A nanobody against a secretion system sorting domain

The target is the secretion system C-terminal sorting domain-containing protein from Bacteria candidate phyla.

Target sequence: MLVPVGREIVLMFNEASPSLTLRVYDPSGRQVDELHVPQTGGTVSWGEGYGAGVYFIRIEGDASATTQKVILIH

Starting nanobody, numbered sequentially along the chain: QVQLQQSGGGLVQAGGSLRLSCAASGRTSSIYTVGWFRQAPGKEREFVGGINVRGGTRTYADSVRGRFTISRDDAKATVYLQMNSLKPEDTAVYYCATHSNSIYRLEEEDFDIWGQGTQVTVSS

Folding the sequences together gives this model.
């Protein structure tokens, strides 16, 4: 599994459902961000206002959820 | 209270560029999310993109990905939509909108304050 690394992380979404919820966690398990985006196909760029480090993005769809580890650098 | 003043539209040839501005006034400290929408003649209003002005998160619809960029100037309380590689299909009235919820939400129904709209016309 590739781990996205960058000054910001770009997530790309295919259309399928009306919307997605993204929850971002730090390594201690604290939720540091929450996003509700329309799922019409497109991109989300995340990370600008956050410090360097490891984060976990939980992507919540209709009946399933996945978690993506990402790494912010400066 | 918050008001949004739009500017920057106009007529441009296909392949050209325009930058739209969305200047906020009033209680701007309550603004977290700015969204951009557009409505072409005879069509429903559609999402173009959005920005979290606190954290910088940006979202773009597939139809504009790679061509449009959202940025901000915090000192001026202004959000910009830079539109490059414009196509006749981009012809529409463009609206910026905001809401005071601290959660980044981009459904059209989440926005309760709207700018007045700016016409963009792209000729072939």
């Amino acid at each position: 599994m590739l781990v996205p690394v960058g000054r910001e992380i770009v997530l790309m979404f295919n259309e399928a459902s009306p919307s997605l919820t993204l929850r971002v966690y730090d390594p201690s398990g604290r939720q540091v961000d929450e996003l509700h985006v329309p799922q019409t196909g497109g991109t989300v760029s995340w990370g600008e206002g956050y410090g360097a480090g490891v984060y976990f993005i939980r992507i919540e769809g209709d009946a399933s959820a996945t978690t993506q580890k990402v790494i912010l650098i400066h | 209270q918050v008001q949004l003043q739009q500017s920057g539209g106009g007529l441009v040839q296909a392949g050209g560029s325009l930058r739209l501005s969305c200047a906020a006034s009033g209680r701007t400290s309550s603004i977290y999310t700015v969204g951009w929408f557009r409505q072409a003649p005879g069509k429903e209003r559609e999402f173009v993109g959005g920005i979290n002005v606190r954290g910088g998160t940006r979202t773009y619809a597939d139809s504009v990905r790679g061509r449009f960029t959202i940025s901000r100037d915090d000192a001026k309380a202004t959000v910009y939509l830079q539109m490059n590689s414009l196509k006749p299909e981009d012809t529409a009235v463009y609206y910026c909108a905001t809401h005071s919820n601290s959660i980044y939400r981009l459904e059209e129904e989440d926005f309760d304050i709207w700018g007045q709209g700016t016409q963009v016309t792209v000729s072939s």

All structures and binding effects here come from calculation rather than experiment.

1. With Tyr104Asp and Leu106Phe in CDR3, the nanobody is predicted to bind far more weakly. In the incumbent, the best design so far, both positions form backbone hydrogen bonds with target His36, while Tyr104 rests against target Leu35 and Leu106 against Pro38. The variant has no reliable pose, but a charged aspartate plausibly suits a leucine neighbor poorly.

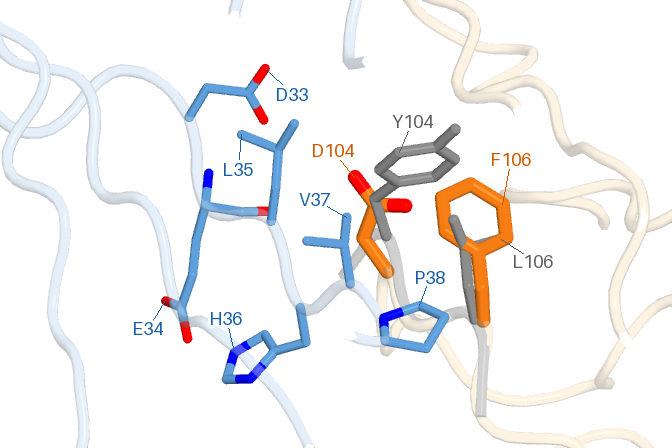
Tyr104Asp and Leu106Phe overlaid on the incumbent's pose near target Leu35, His36 and Pro38, with old side chains gray, new ones orange and target residues blue. Each close-up shows one of several predicted models, with close polar atoms joined by dashes; only those that persist from model to model count as bonds in the text.

2. Pairing Tyr104Glu with Glu107Tyr is computed to be strongly unfavorable. An acid again replaces the ring beside target Leu35, and a bulky ring replaces the glutamate touching target Pro38. The model cannot place this variant with confidence, and either substitution could be responsible.

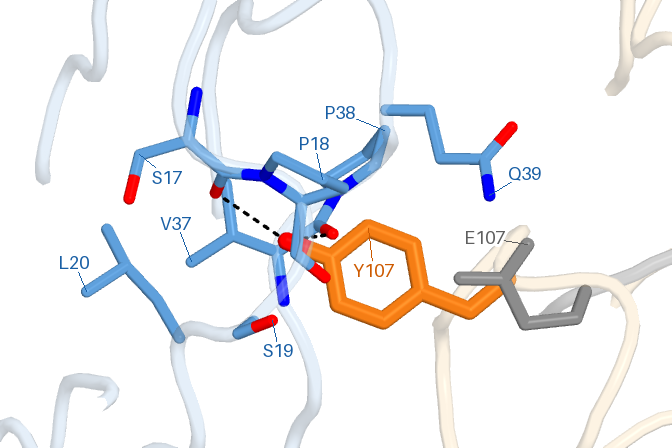
Glu107Tyr with target Ser19, Val37 and Pro38.

3. Gly55Asp in CDR2, together with Tyr104Asn, is predicted to weaken binding greatly. Gly55 only grazes target Glu48 and Gly49, so an aspartate there might be repelled by the glutamate. Asparagine also offers target Leu35 little nonpolar surface. Both ideas are inferences, since no dependable pose emerges.

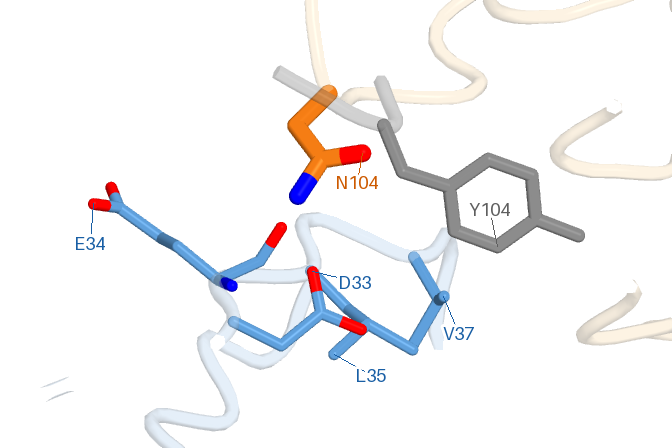
Tyr104Asn overlaid on the incumbent's pose near target Glu34 and Leu35.

4. The variant with Gly56Gln and Glu107Ser is predicted to bind much more weakly. Gly56 in CDR2 brushes target Ser45 and Glu48, and Glu107 leans on target Pro38. A short serine may give up that packing, though the new arrangement is too uncertain to tell.

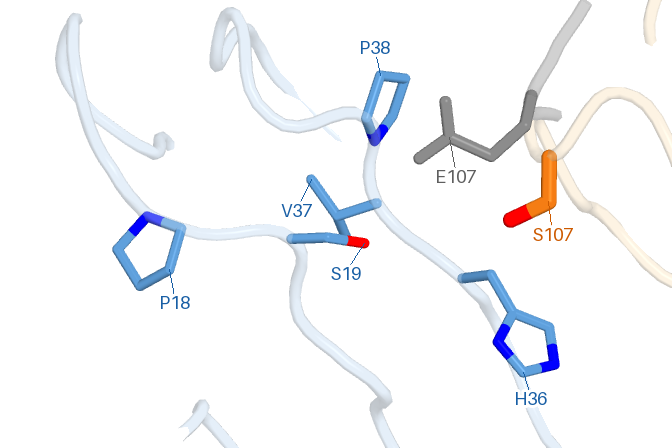
Glu107Ser with target Ser19 and Pro38.

5. Next come Arg105Ile and Leu106Lys, a combination computed to be highly unfavorable. The incumbent lays Arg105 against target His36 and Leu106 against Pro38. The substitutions shift a positive charge along the loop, to a position that may prefer a nonpolar group beside the proline ring. The variant's own contacts are unresolved.

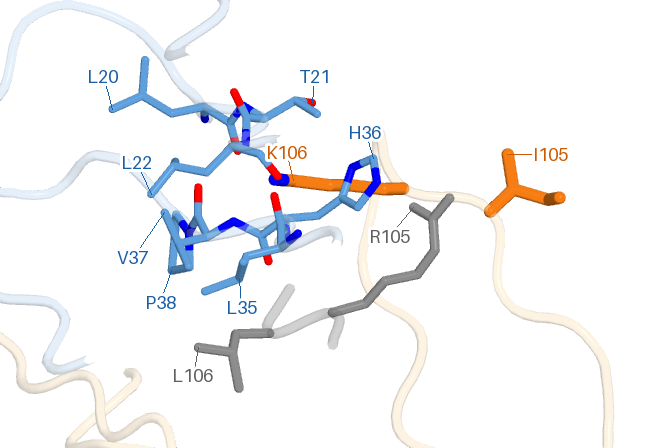
Arg105Ile and Leu106Lys overlaid on the incumbent's pose near target His36 and Pro38.

6. Gly55Leu plus Arg58His gives a nanobody predicted to bind far more weakly. Arg58 in CDR2 has a salt bridge to target Glu8 and a backbone hydrogen bond with Ser45. Histidine, shorter and mostly neutral, is unlikely to keep that bridge. Without a trustworthy pose, the role of leucine near target Glu48 stays open.

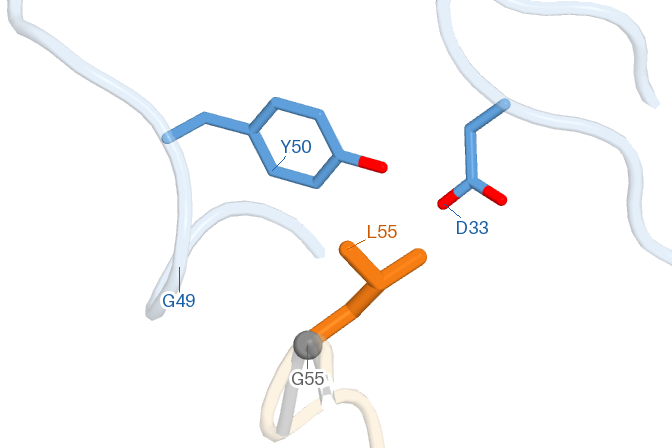
Gly55Leu overlaid on the incumbent's pose near target Gly49 and Tyr50.

7. Together, Gly56Ile, Arg105Asn and Leu106Glu are computed to be very unfavorable. Polar and acidic groups replace the side chains lying on target His36 and Pro38, and isoleucine adds bulk near target Ser45 and Glu48. Poorer CDR3 packing is a reasonable guess, but the model settles on no clear complex.

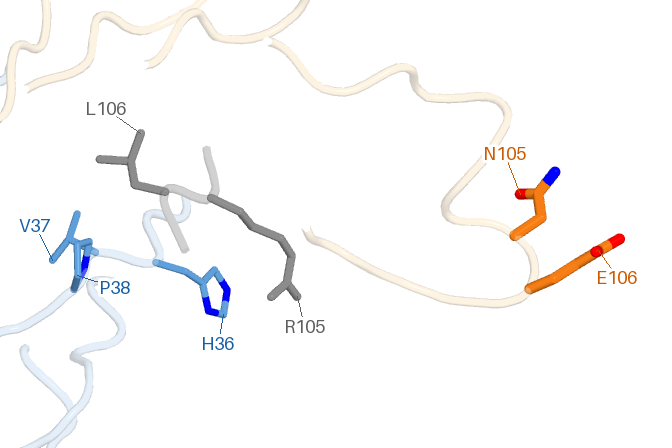
Leu106Glu and Arg105Asn overlaid on the incumbent's pose near target His36 and Pro38.

8. With Gly56Asp and Leu106Thr, predicted binding is much weaker. The aspartate would bring negative charge toward target Glu48, which the glycine only skims, and threonine has less surface than leucine to offer target Pro38. Neither explanation can be checked against a reliable pose.

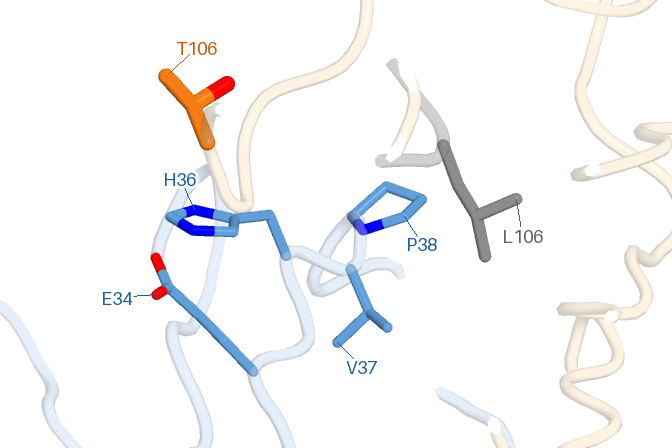
Leu106Thr overlaid on the incumbent's pose near target His36 and Pro38.

9. The variant carrying Arg58Lys and Glu107Gly is predicted to bind more weakly. Lys58 keeps the backbone hydrogen bond with target Ser45, but forms its salt bridge with Glu48 instead of Glu8. Gly107, having no side chain, loses the contact with target Pro38. The new charge pair apparently does not make up for what is lost.

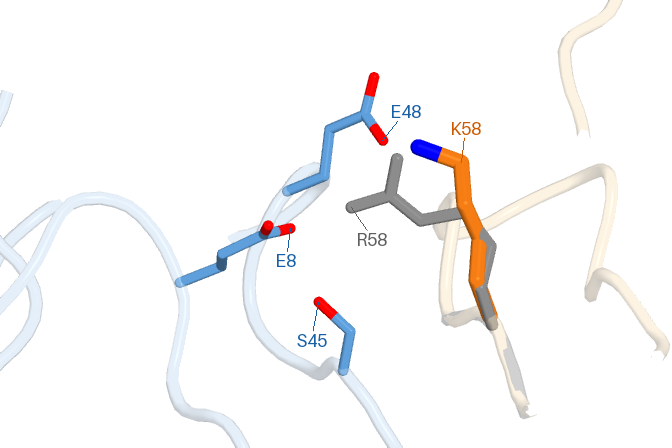
Arg58Lys with target Glu8, Ser45 and Glu48.

10. Combining Thr57Val, Ile103Thr and Arg105Phe is computed to be strongly unfavorable. In the incumbent, Thr57 of CDR2 meets target Leu35 and Trp46, Ile103 meets Glu34, and Arg105 meets His36. Three packing positions change at once and the resulting pose is uncertain, so the cause cannot be located.

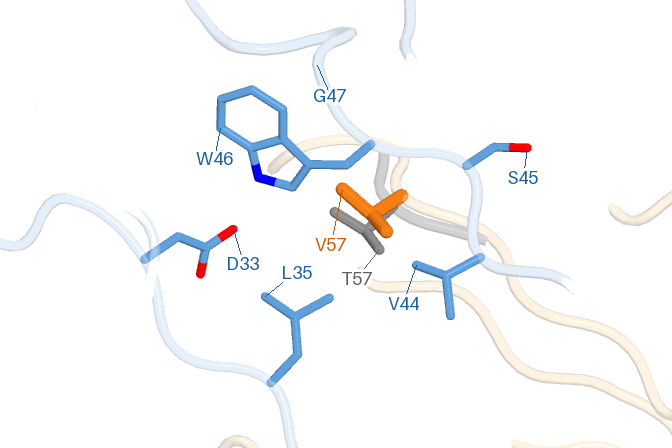
Thr57Val overlaid on the incumbent's pose near target Leu35 and Trp46.

11. For Ser102Glu with Tyr104Phe, the prediction is far weaker binding. Ser102 in CDR3 has no lasting target contact, and phenylalanine retains a ring to set against target Leu35. No credible pose shows what happens, although added negative charge may be unwelcome near a strand carrying target Asp33 and Glu34.

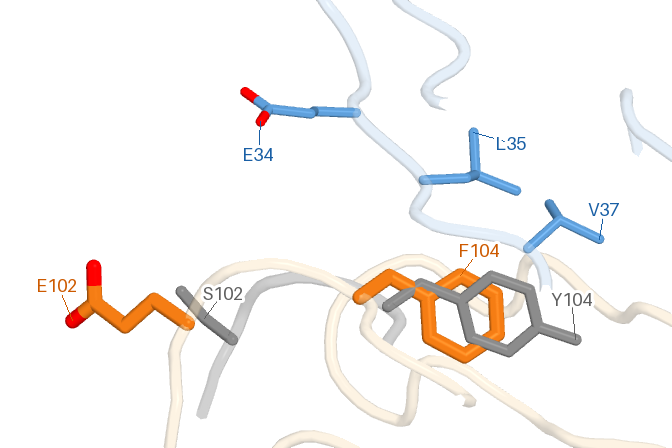
Tyr104Phe and Ser102Glu with target Glu34, Leu35 and Val37.

12. Thr57Arg and Tyr104Ile yield a variant predicted to bind much more weakly. Arginine may be too long and charged for the site against target Leu35 and Trp46, and branched isoleucine may not reproduce the tyrosine's flat contact with Leu35. The variant's placement is again unreliable.

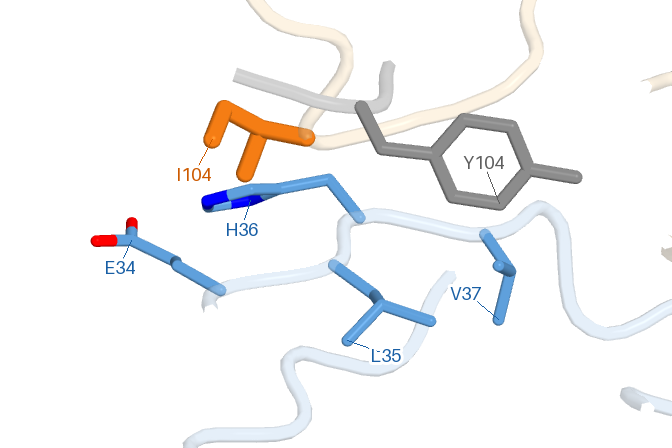
Tyr104Ile overlaid on the incumbent's pose near target Leu35 and His36.

13. With Asn52Arg in CDR2 and Ser102Arg, the nanobody is predicted to bind more tightly. Neither original residue holds a steady target contact. Arg52 now forms a salt bridge with target Asp33, while Arg102 still finds no regular partner. Elsewhere, binder Arg58 adds a hydrogen bond to target Ser45, Thr59 packs against Val37, and Asp62 bonds to the backbone of Thr40. The salt bridge is the likeliest explanation, though it is not tested alone. Both substitutions are carried forward in the new incumbent.

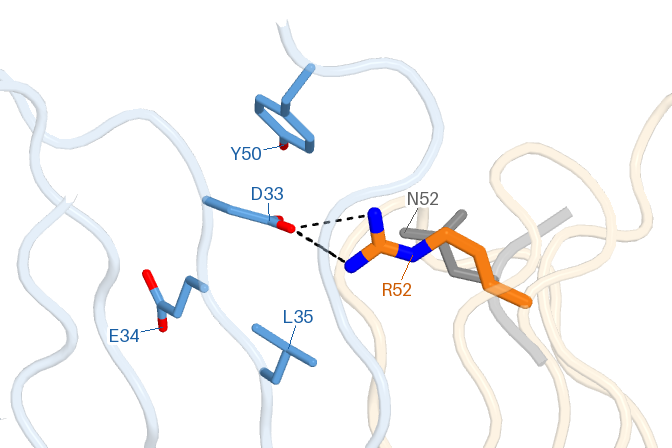
Asn52Arg with target Asp33, Glu34 and Tyr50.

14. Gly55Arg, Gly56Thr and Thr57Ala are jointly computed to be favorable. Where the glycines made only glancing contact, Arg55 lies against target Gly49 and Tyr50, and Thr56 packs against Glu48, hydrogen bonding to it through both backbone and hydroxyl. Position 57, already only lightly engaged in the incumbent, stays that way. The new contacts seem to outweigh the loss of binder Thr59 and Leu106 packing on target Val37, and of the Asp62 bond to target Thr40. This variant becomes the incumbent, with all three substitutions.

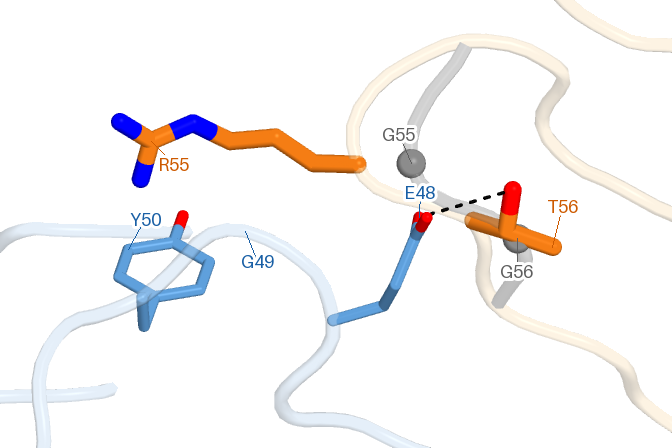
Gly56Thr and Gly55Arg with target Glu48, Gly49 and Tyr50.

15. Arg55Ser with Leu106Ile is predicted to bind far more weakly. Ser55 trades the arginine's packing on target Gly49 and Tyr50 for a hydrogen bond to Tyr50, while Ile106 still touches Pro38. CDR3 gains contacts with target Glu34 and His36, but binder Phe47 leaves target Thr40, and the backbone bonds from Thr56 to Glu48 and Asp62 to Gly41 disappear. A looser CDR2 grip may contribute, though the isoleucine cannot be ruled out.

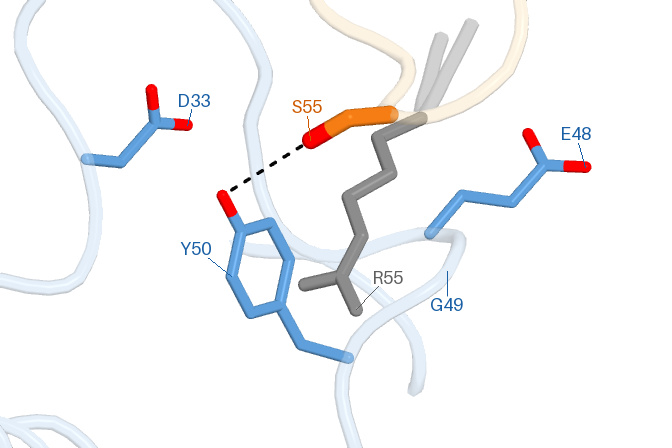
Arg55Ser with target Glu48, Gly49 and Tyr50.

16. The pair Arg58Lys and Tyr104Phe is computed to be unfavorable. Lys58 keeps its bonds to target Ser45, and Phe104 keeps its contacts with Leu35 and His36, so local contacts do not explain the result. Farther away, binder Tyr60 loses its backbone bond with target Thr43 and Phe47 loses Thr40. New hydrogen bonds from binder Arg55 and Thr59, and the separation of Asp62 from like-charged target Glu15, apparently do not compensate.

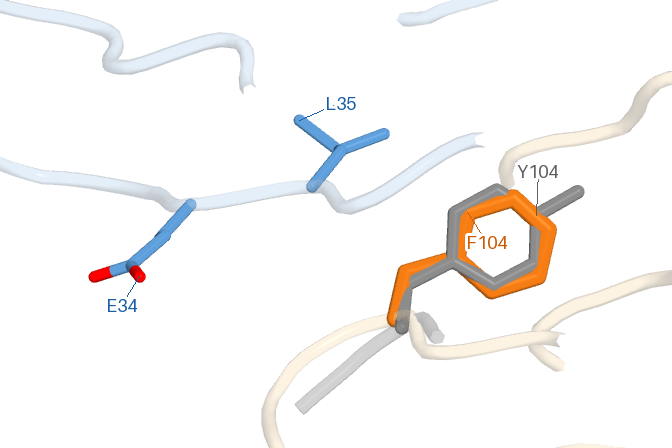
Tyr104Phe with target Glu34 and Leu35.

The best design overall is variant 14, carrying Asn52Arg, Gly55Arg, Gly56Thr, Thr57Ala and Ser102Arg. It is predicted to bind far more tightly than the starting nanobody, with moderate confidence in the modelled interface.

Final sequence: QVQLQQSGGGLVQAGGSLRLSCAASGRTSSIYTVGWFRQAPGKEREFVGGIRVRRTARTYADSVRGRFTISRDDAKATVYLQMNSLKPEDTAVYYCATHSNRIYRLEEEDFDIWGQGTQVTVSS

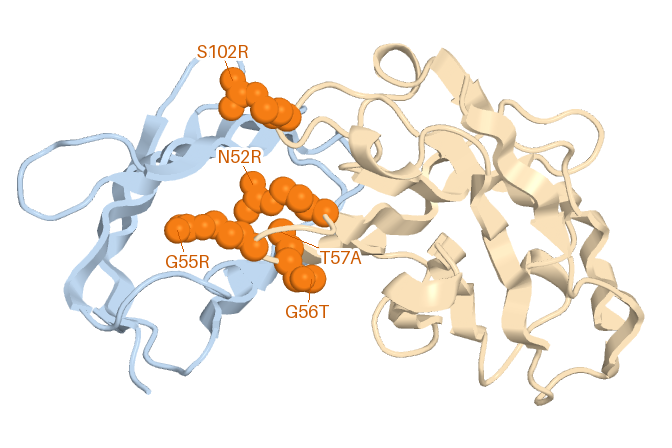
The whole final complex, with the target pale blue, the binder pale orange and side chains that differ from the start as orange spheres.

What does this target want? The predictions favor a binder that hydrogen bonds to the backbone of its strands: binder Tyr104 with target His36, Arg58 with Ser45, and framework Tyr60 with Thr43. Around those bonds, they favor tyrosine at 104 against target Leu35, and Leu106, Glu107 and framework Phe47 around Pro38. Binder Ile103 and Arg105 cover target Glu34 and His36, and framework Arg65 rests on Met12 and Thr43.

In CDR2, the predictions favor a long cation at 52 for target Asp33, arginine at 55 along Gly49 and Tyr50, and a small hydrogen bond donor at 56 for Glu48. Alanine is accepted at 57, and arginine appears preferable to lysine or histidine at 58.

They argue against acids at 55, 56 or 102, and against disturbing binder positions 103 to 107, where even conservative substitutions appear only in variants predicted to bind more weakly. Because every variant changes several residues, these preferences are inferred from combinations.